The starting design was an antibody Fv, with heavy (HC) and light (LC) chains, that sat across strands and helices of an ASCH domain-containing protein from Leptospira.

Target sequence: MKIISFANTSPAFIAKEKSVTRRNWKNDYAKRFKKNELIQGWNRSPRFKGKPIGIIRLIETPYQENTFLMPEDDYAKEGFKYLDQSPHLKTGSYKDKNLKKFFEEWKQSAVLLWVVRFEYVEVFK

Starting design: VH: QVQLQQSGPRLVRPSQTLSLTCAISGDSVSNTAIFWSWIRQSPSRGLEWLGRTYYTSRWKNDYAVSVKSRITVNPDTSRNQFTLQLNSVTPEDTALYYCARRSYRSTDPNAGFAYWGQGTLVTVSS VL: QSALTQPASVSGSPGQSITISCTGTSSSGIIWNLVSWYQQHPDKAPKVLLYEVSRRASGVSSRFSGSKSGNTASLTISGLQAEDQADYHCSSAIFQTEVVFGGGTKLTVL

In silico complex, binder last:
């Protein structure tokens, strides 16, 4: 079972407030992921003493999209809305950051990323 | 295979409403990866994007500022088509009108404006 | 006037390479990573050649290539052929949601 680490968005993942993530993956790696595949979610990679935080199912095969075109609803689906409403849960580079502003800057950067859309199977405690 | 078939009147009087329809075969108007667009072409303005309709979690529209006050683009899921309505036309709206399908996913094999209707030359004159 | 400027015409001989420019200003709001190029023969709808600067559409010859630098995108056609005689349009996103096309370039093959 493949692993995806959610790092600073892990609190949004645990709250089931994150349903999309964007990755700067190499094409060969990204193409290994398929619609309906079960993926283990982690708060950090195992190499950095992370822990599994849940299991997700991909609802689409990952696809590439320019960030300029990302839907406005993805502010919520990336978990940024939840974290902006719960600032005490922000960690690392997100601490003291306005994630709505970050999302708009991310759109304007117009970079090509792999889009991973998913649903929850289980969240661990 | 995706095909776009246009229909609508070719002559419209000033101050009236220009209405065109784009029927889709080989795809769904509800396809969440697609912008369903209207583009017109004239000698004086070249290609001019007018607007689009698309579905993500709900139906959305974007319109060019130059026509925003007069334009409506509507999907019709039951007939698998989308329409252009341009109100209060003047002779400056005389152009060849196209509907077009744009995929905004870079990994789609037919990204960009890869599918166009046959075009409808609309003349606005009294 | 379009926010994207193209030369009105260019010409070349069979076998030569030609380049068509598509230029904006730093204040124009053009999203250069989204530049596309279209070929249009007389009485026909535009045909997509390139999207996202340099990605070729399905079935498009490797003779067509694209690049960008600063506020300019370029379409290069190598090994020019008679059937390349057509109008060429650049396009991109501008600001948040609008799409803009350049004024078009007529390519003549002599």
């Amino acid at each position: 079972m493949k692993i995806i680490s959610f790092a600073n968005t892990s609190p949004a993942f645990i709250a089931k407030e994150k349903s999309v993530t964007r990755r700067n993956w190499k094409n060969d790696y990204a193409k290994r992921f398929k619609k309906n595949e079960l993926i283990q979610g982690w708060n950090r990679s195992p190499r950095f003493k992370g822990k599994p935080i849940g299991i997700i199912r991909l609802i689409e095969t990952p696809y590439q999209e320019n960030t300029f075109l990302m839907p406005e609803d993805d502010y919520a689906k990336e978990g940024f809305k939840y974290l902006d409403q719960s600032p005490h849960l922000k960690t690392g580079s997100y601490k003291d950051k306005n994630l709505k502003k970050f999302f708009e800057e991310w759109k304007q950067s117009a970079v090509l990323l792999w889009v991973v859309r998913f649903e929850y199977v289980e969240v661990f405690k | 295979q995706v095909q776009l078939q246009q229909s609508g009147p070719r002559l419209v009087r000033p101050s009236q409403t220009l209405s065109l329809t784009c029927a889709i075969s080989g795809d769904s108007v509800s396809n969440t990866a697609i912008f369903w667009s209207w583009i017109r072409q004239s000698p004086s303005r070249g290609l001019e994007w007018l607007g689009r309709t698309y579905y993500t979690s709900r139906w959305k529209n974007d319109y060019a500022v130059s026509v925003k006050s007069r334009i409506t683009v509507n999907p019709d899921t039951s007939r698998n088509q989308f329409t252009l309505q341009l109100n209060s036309v003047t002779p400056e709206d005389t152009a060849l009108y196209y509907c077009a399908r744009r995929s905004y996913r870079s990994t789609d094999p037919n990204a960009g404006f890869a599918y166009w209707g046959q075009g409808t030359l609309v003349t606005v004159s009294s | 006037q379009s926010a994207l400027t193209q030369p009105a015409s260019v010409s070349g001989s069979p076998g030569q390479s030609i380049t068509i420019s598509c230029t904006g200003t730093s204040s124009s709001g053009i999203i250069w990573n989204l530049v596309s190029w279209y070929q249009q023969h007389p009485d026909k709808a535009p045909k997509v050649l390139l999207y996202e600067v340099s990605r070729r559409a399905s079935g498009v010859s490797s003779r067509f290539s694209g690049s960008k630098s600063g506020n300019t995108a370029s379409l290069t056609i190598s090994g020019l052929q008679a059937e390349d005689q057509a109008d060429y349009h650049c396009s991109s996103a501008i600001f948040q949601t609008e799409v803009v096309f350049g004024g078009g370039t007529k390519l003549t093959v002599l």

Every structure and every shift in binding described here came from computation, not experiment. Residues are numbered sequentially along each chain rather than by an antibody scheme.

CDR-H3 lay against a target strand. HC Ser106 and HC Thr107 hydrogen-bonded to the backbone of target Gln64, while HC Arg105 formed a salt bridge with target Glu60 and rested on target Tyr63. HC Tyr104 covered target Glu65 and Leu69, and HC Ser57 bonded to target Asp73. LC Ile31, Leu34 and Ala93 gathered around target Phe68, and LC Asn33 bonded to the backbone of target Ala110.

## Trial 1: HC position 106

HC Ser106Asp was predicted to impair binding severely. The serine had paired backbone to backbone with target Gln64, whereas the variant could not be placed reliably. A carboxylate may be unwelcome so near target Glu65, or costly to strip of water against the strand.

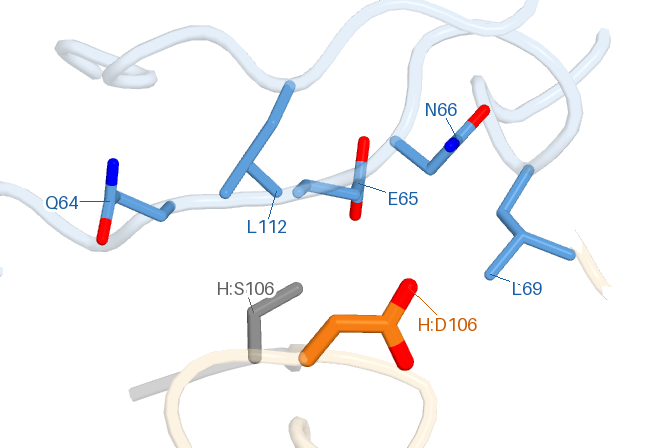
HC Ser106Asp, with the old side chain in gray, the new one in orange, and target Gln64, Glu65, Asn66, Leu69 and Leu112 in blue. These views use one predicted model apiece and draw its polar contacts as dashes; the text goes by what most predictions agree on, which may be fewer bonds.

## Trial 2: LC position 34

LC Leu34His scored far below the starting design. Leucine had nestled against target Asn66, Phe68 and Leu69, and with histidine no dependable binding mode emerged. A polar ring probably suited this largely hydrophobic patch poorly.

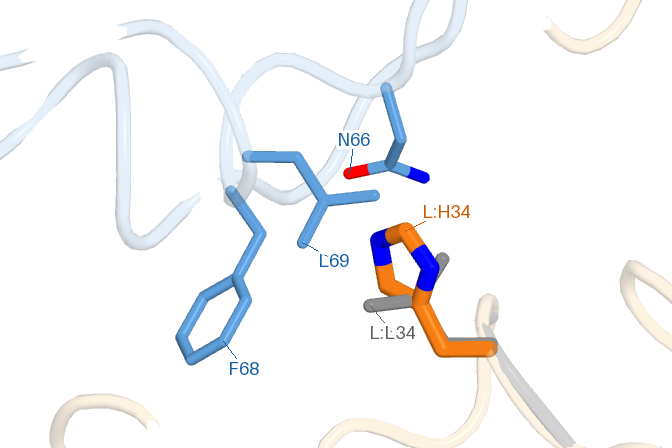
LC Leu34His, laid onto the earlier design's pose, beside target Asn66, Phe68 and Leu69.

## Trial 3: LC position 95

LC Phe95Ser was predicted to improve binding greatly and became the running best. Both side chains only grazed target Phe68, but contacts appeared elsewhere. LC Gln96 settled against target Phe68 and hydrogen-bonded to its backbone, and LC Arg55 bonded to target Gln64. Removing the bulky ring may have let CDR-L3 seat more closely.

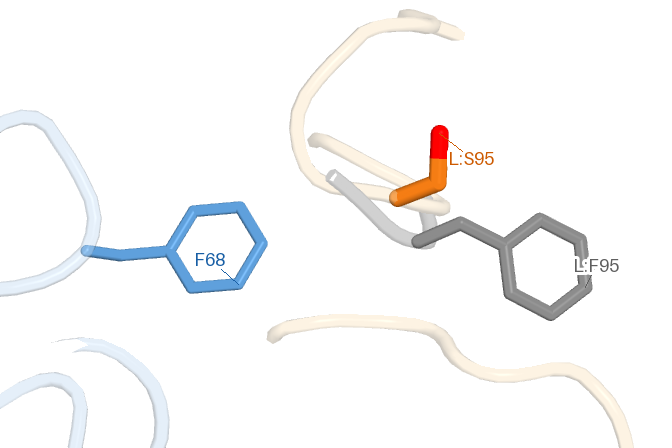
LC Phe95Ser beside target Phe68.

## Trial 4: HC position 105

HC Arg105Ile was predicted to be highly damaging. Arginine had paired with target Glu60 and both bonded to and leaned on target Tyr63, despite the like charge of target Arg117 nearby. The variant's placement was uncertain, but a short, β-branched hydrophobe plausibly fitted this partly polar site badly.

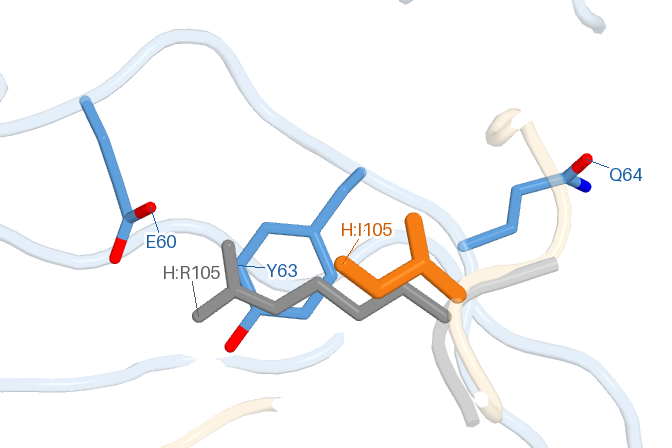
HC Arg105Ile, superimposed on the earlier design's pose, with target Glu60, Tyr63 and Gln64.

## Trial 5: LC position 33

LC Asn33Ser scored about level with the running best and was not kept. Serine preserved the hydrogen bond to the backbone of target Ala110 and added one to target Asn66. An extra bond can bring little when it merely replaces one to water.

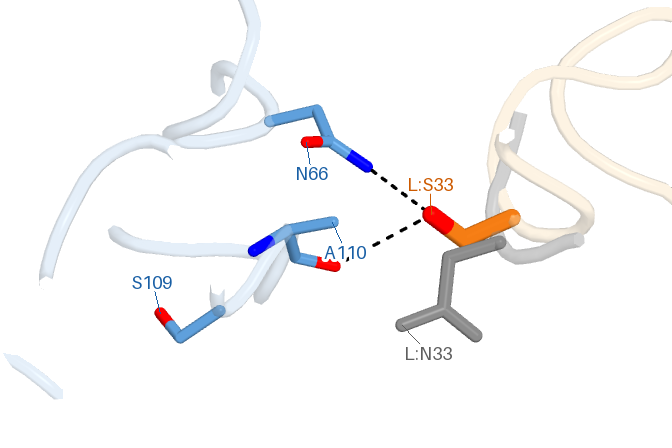
LC Asn33Ser with target Asn66, Ser109 and Ala110.

## Trial 6: LC position 96

With LC Gln96Ile, the design scored below the running best. Isoleucine still lay against target Phe68 but lost glutamine's hydrogen bonds to that residue's backbone and to target Lys107. In this background, nothing appeared to compensate for them.

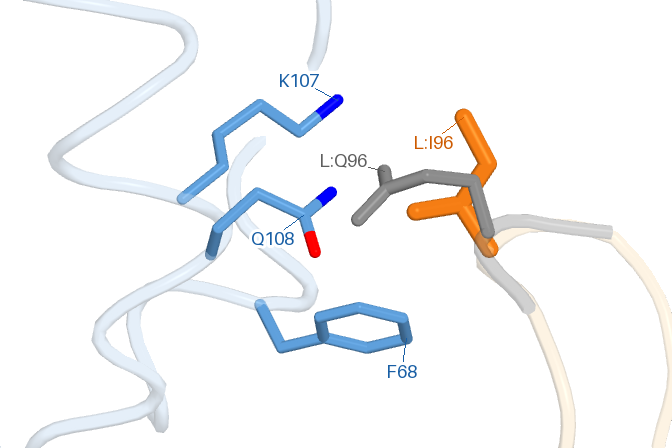
LC Gln96Ile with target Phe68, Lys107 and Gln108.

## Trial 7: HC position 106 and LC position 55

Together, HC Ser106Met/LC Arg55Gln were predicted to impair binding. Methionine kept the backbone pairing with target Gln64 and reached target Leu112, while LC Gln55 lost the arginine's bond to target Gln64. Elsewhere, HC Phe35 met target Leu69 and LC Glu52 bonded to target Asn66, but HC Ser57 let go of target Asp73. These scattered changes suggested a shifted interface, for which neither mutation alone could be blamed.

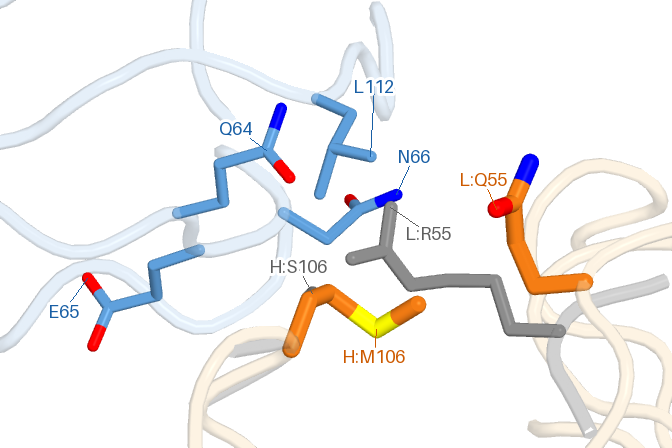
HC Ser106Met/LC Arg55Gln with target Gln64, Glu65, Asn66 and Leu112.

## Trial 8: HC position 102

HC Arg102Tyr was predicted to be advantageous and joined LC Phe95Ser in the running best. Arginine had only brushed target Leu69, and tyrosine made no lasting contact with the target. The contacts therefore did not explain the gain, although an effect on the shape of CDR-H3 was possible.

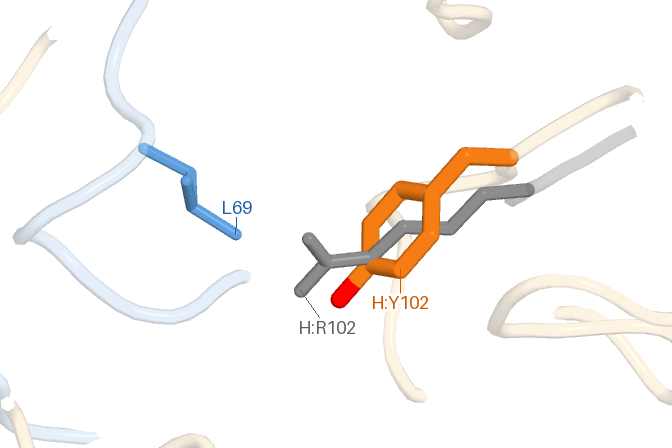
HC Arg102Tyr near target Leu69.

## Trial 9: LC position 94

LC Ile94Ala was predicted to be tolerated, without benefit, and was set aside. Neither residue engaged the target consistently, which probably explained why trimming the side chain mattered so little.

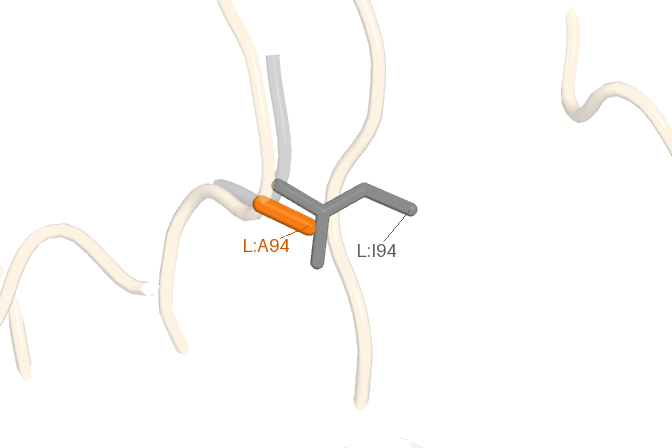
LC Ile94Ala, with no target residue near enough to be drawn.

## Trial 10: HC positions 35 and 56

The double mutation HC Phe35Trp/Thr56Ile scored far below the running best. Tryptophan pressed on target Leu69, which phenylalanine had scarcely reached. Isoleucine kept threonine's contact with target Pro71 but replaced its hydrogen bond to target Asp73 with plain packing, and LC Gln96 lost its bond to target Lys107. Covering a carboxylate with a hydrophobe could have been costly, as could the larger ring, but the effects were not separated.

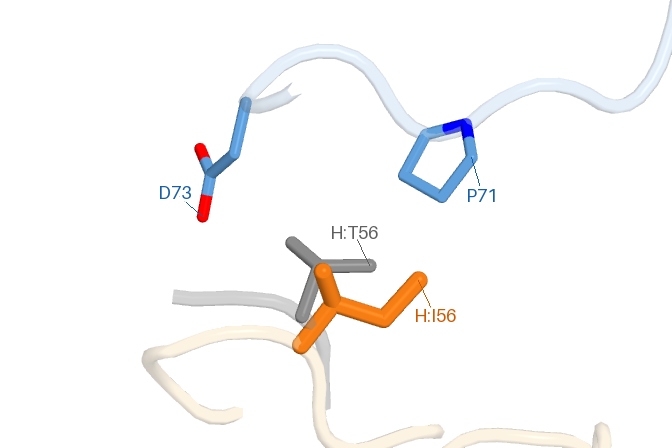
HC Thr56Ile with target Pro71 and Asp73.

## Trial 11: HC position 35

On its own, HC Phe35Ile was predicted to be severely damaging. Only a glancing contact with target Leu69 disappeared, too little to account for the result. The phenyl ring may instead have supported the neighbouring binding loops in a way that depended on its size and shape.

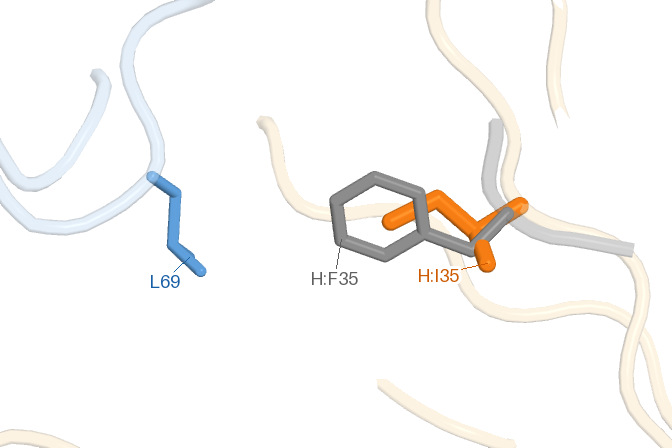
HC Phe35Ile near target Leu69.

## Trial 12: HC position 104 and LC position 31

HC Tyr104Arg/LC Ile31Val scored above the running best, and both mutations were carried forward. Tyrosine had spread over target Glu65, Leu69 and Pro71, whereas arginine lay along target Leu69 and hydrogen-bonded to its backbone. Valine maintained the contact with target Phe68, and HC Arg105 lost its bond to target Tyr63. A cationic hydrogen-bond donor may suit this acidic region, though neither mutation was tested alone.

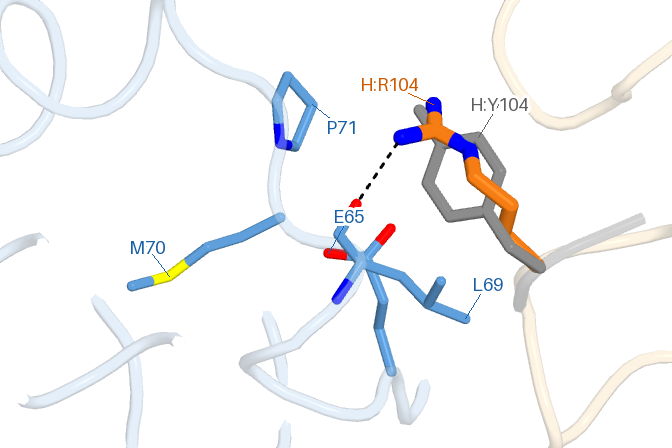
HC Tyr104Arg with target Glu65, Leu69, Met70 and Pro71.

## Trial 13: LC position 33 again

Repeated on the new running best, LC Asn33Ser was again predicted to be neutral and was not adopted. As before, serine held the backbone of target Ala110 and also bonded to target Asn66. Either small polar residue seemed adequate.

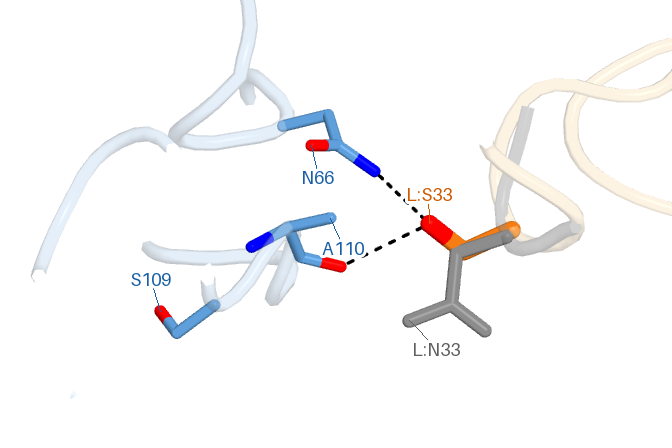
LC Asn33Ser beside target Asn66, Ser109 and Ala110.

## Trial 14: LC position 55

LC Arg55Gly left predicted binding essentially unchanged, and the running best stood. Glycine gave up the hydrogen bond to target Gln64, so that bond apparently contributed little. This hinted that HC Ser106Met had been the liability in trial 7, although both the background and the replacement at LC position 55 differed.

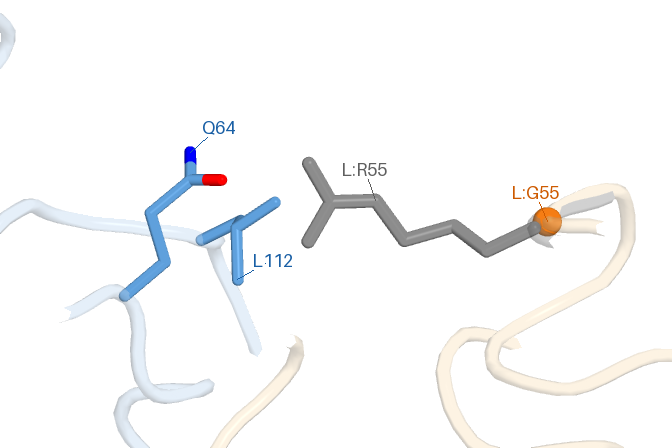
LC Arg55Gly with target Gln64 and Leu112.

## Trial 15: Methionine at HC position 105

HC Arg105Met was predicted to impair binding. Methionine stayed against target Tyr63 but could not form the salt bridge with target Glu60. HC Arg104 gained a salt bridge with target Glu65 and contact with target Pro71, evidently without offsetting the cost of the mutation.

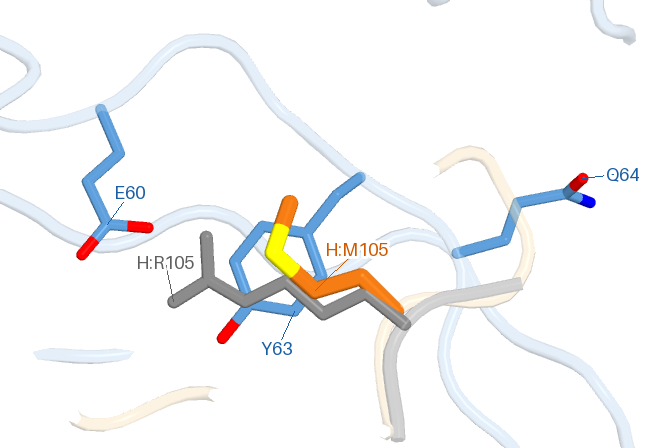
HC Arg105Met with target Glu60, Tyr63 and Gln64.

## Trial 16: Histidine at HC position 105

HC Arg105His scored roughly even with the running best, which kept its arginine. Like methionine, histidine retained the contact with target Tyr63 and lost the salt bridge to target Glu60, so the bridge could not have been essential. Arginine and histidine both offer a flat, polar group, which may fit beside the target's tyrosine better than methionine or isoleucine does.

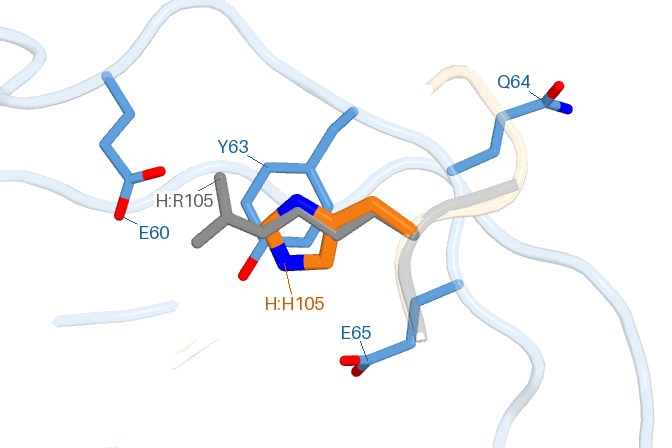
HC Arg105His with target Glu60, Tyr63, Gln64 and Glu65.

## Trial 17: LC position 96 again

LC Gln96Ile was predicted to be tolerated this time, though it did not displace the running best. Glutamine's hydrogen bonds were lost as in trial 6, but isoleucine now touched target Lys107 as well as target Phe68. That added packing may have made up the difference, illustrating how a mutation's effect can depend on its background.

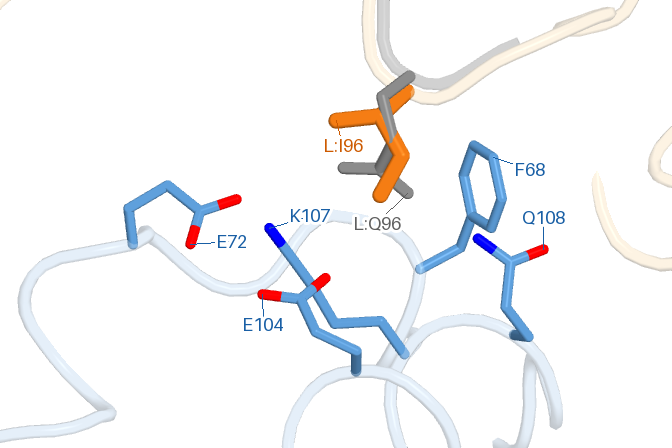
LC Gln96Ile with target Phe68, Glu72, Glu104, Lys107 and Gln108.

## The resulting design

The overall best was the design from trial 12, carrying HC Arg102Tyr/Tyr104Arg and LC Ile31Val/Phe95Ser. It scored far above the start, and its interface was modelled with confidence.

Final design: VH: QVQLQQSGPRLVRPSQTLSLTCAISGDSVSNTAIFWSWIRQSPSRGLEWLGRTYYTSRWKNDYAVSVKSRITVNPDTSRNQFTLQLNSVTPEDTALYYCARYSRRSTDPNAGFAYWGQGTLVTVSS VL: QSALTQPASVSGSPGQSITISCTGTSSSGIVWNLVSWYQQHPDKAPKVLLYEVSRRASGVSSRFSGSKSGNTASLTISGLQAEDQADYHCSSAISQTEVVFGGGTKLTVL

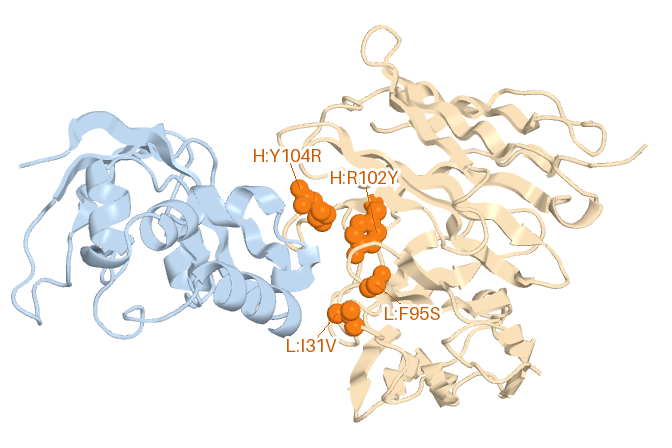
The whole final complex, with the target in pale blue, the binder in pale orange and the side chains that differ from the start as orange spheres.

The predictions favored a binder that held the target strand at Tyr63 and Gln64 while covering target Phe68 and Leu69. Along the strand, this meant a small, neutral serine at HC 106, hydrogen bonding from HC Thr107, and a flat, polar arginine or histidine at HC 105. Over the hydrophobic patch, it meant leucine at LC 34 and a small residue at LC 95, with glutamine the more dependable neighbour at LC 96. Arginine at HC 104 and valine at LC 31 were favored as a pair. Tyrosine at HC 102 and phenylalanine at HC 35 were preferred despite little direct contact, while LC 33, 55 and 94 accepted smaller residues.

The predictions argued against an acid at HC 106, aliphatic residues at HC 105, histidine at LC 34, a bulky ring at LC 95 and isoleucine at HC 35. Methionine at HC 106, tryptophan at HC 35 and isoleucine at HC 56, facing target Asp73, also looked unfavorable, though each was seen only alongside another mutation.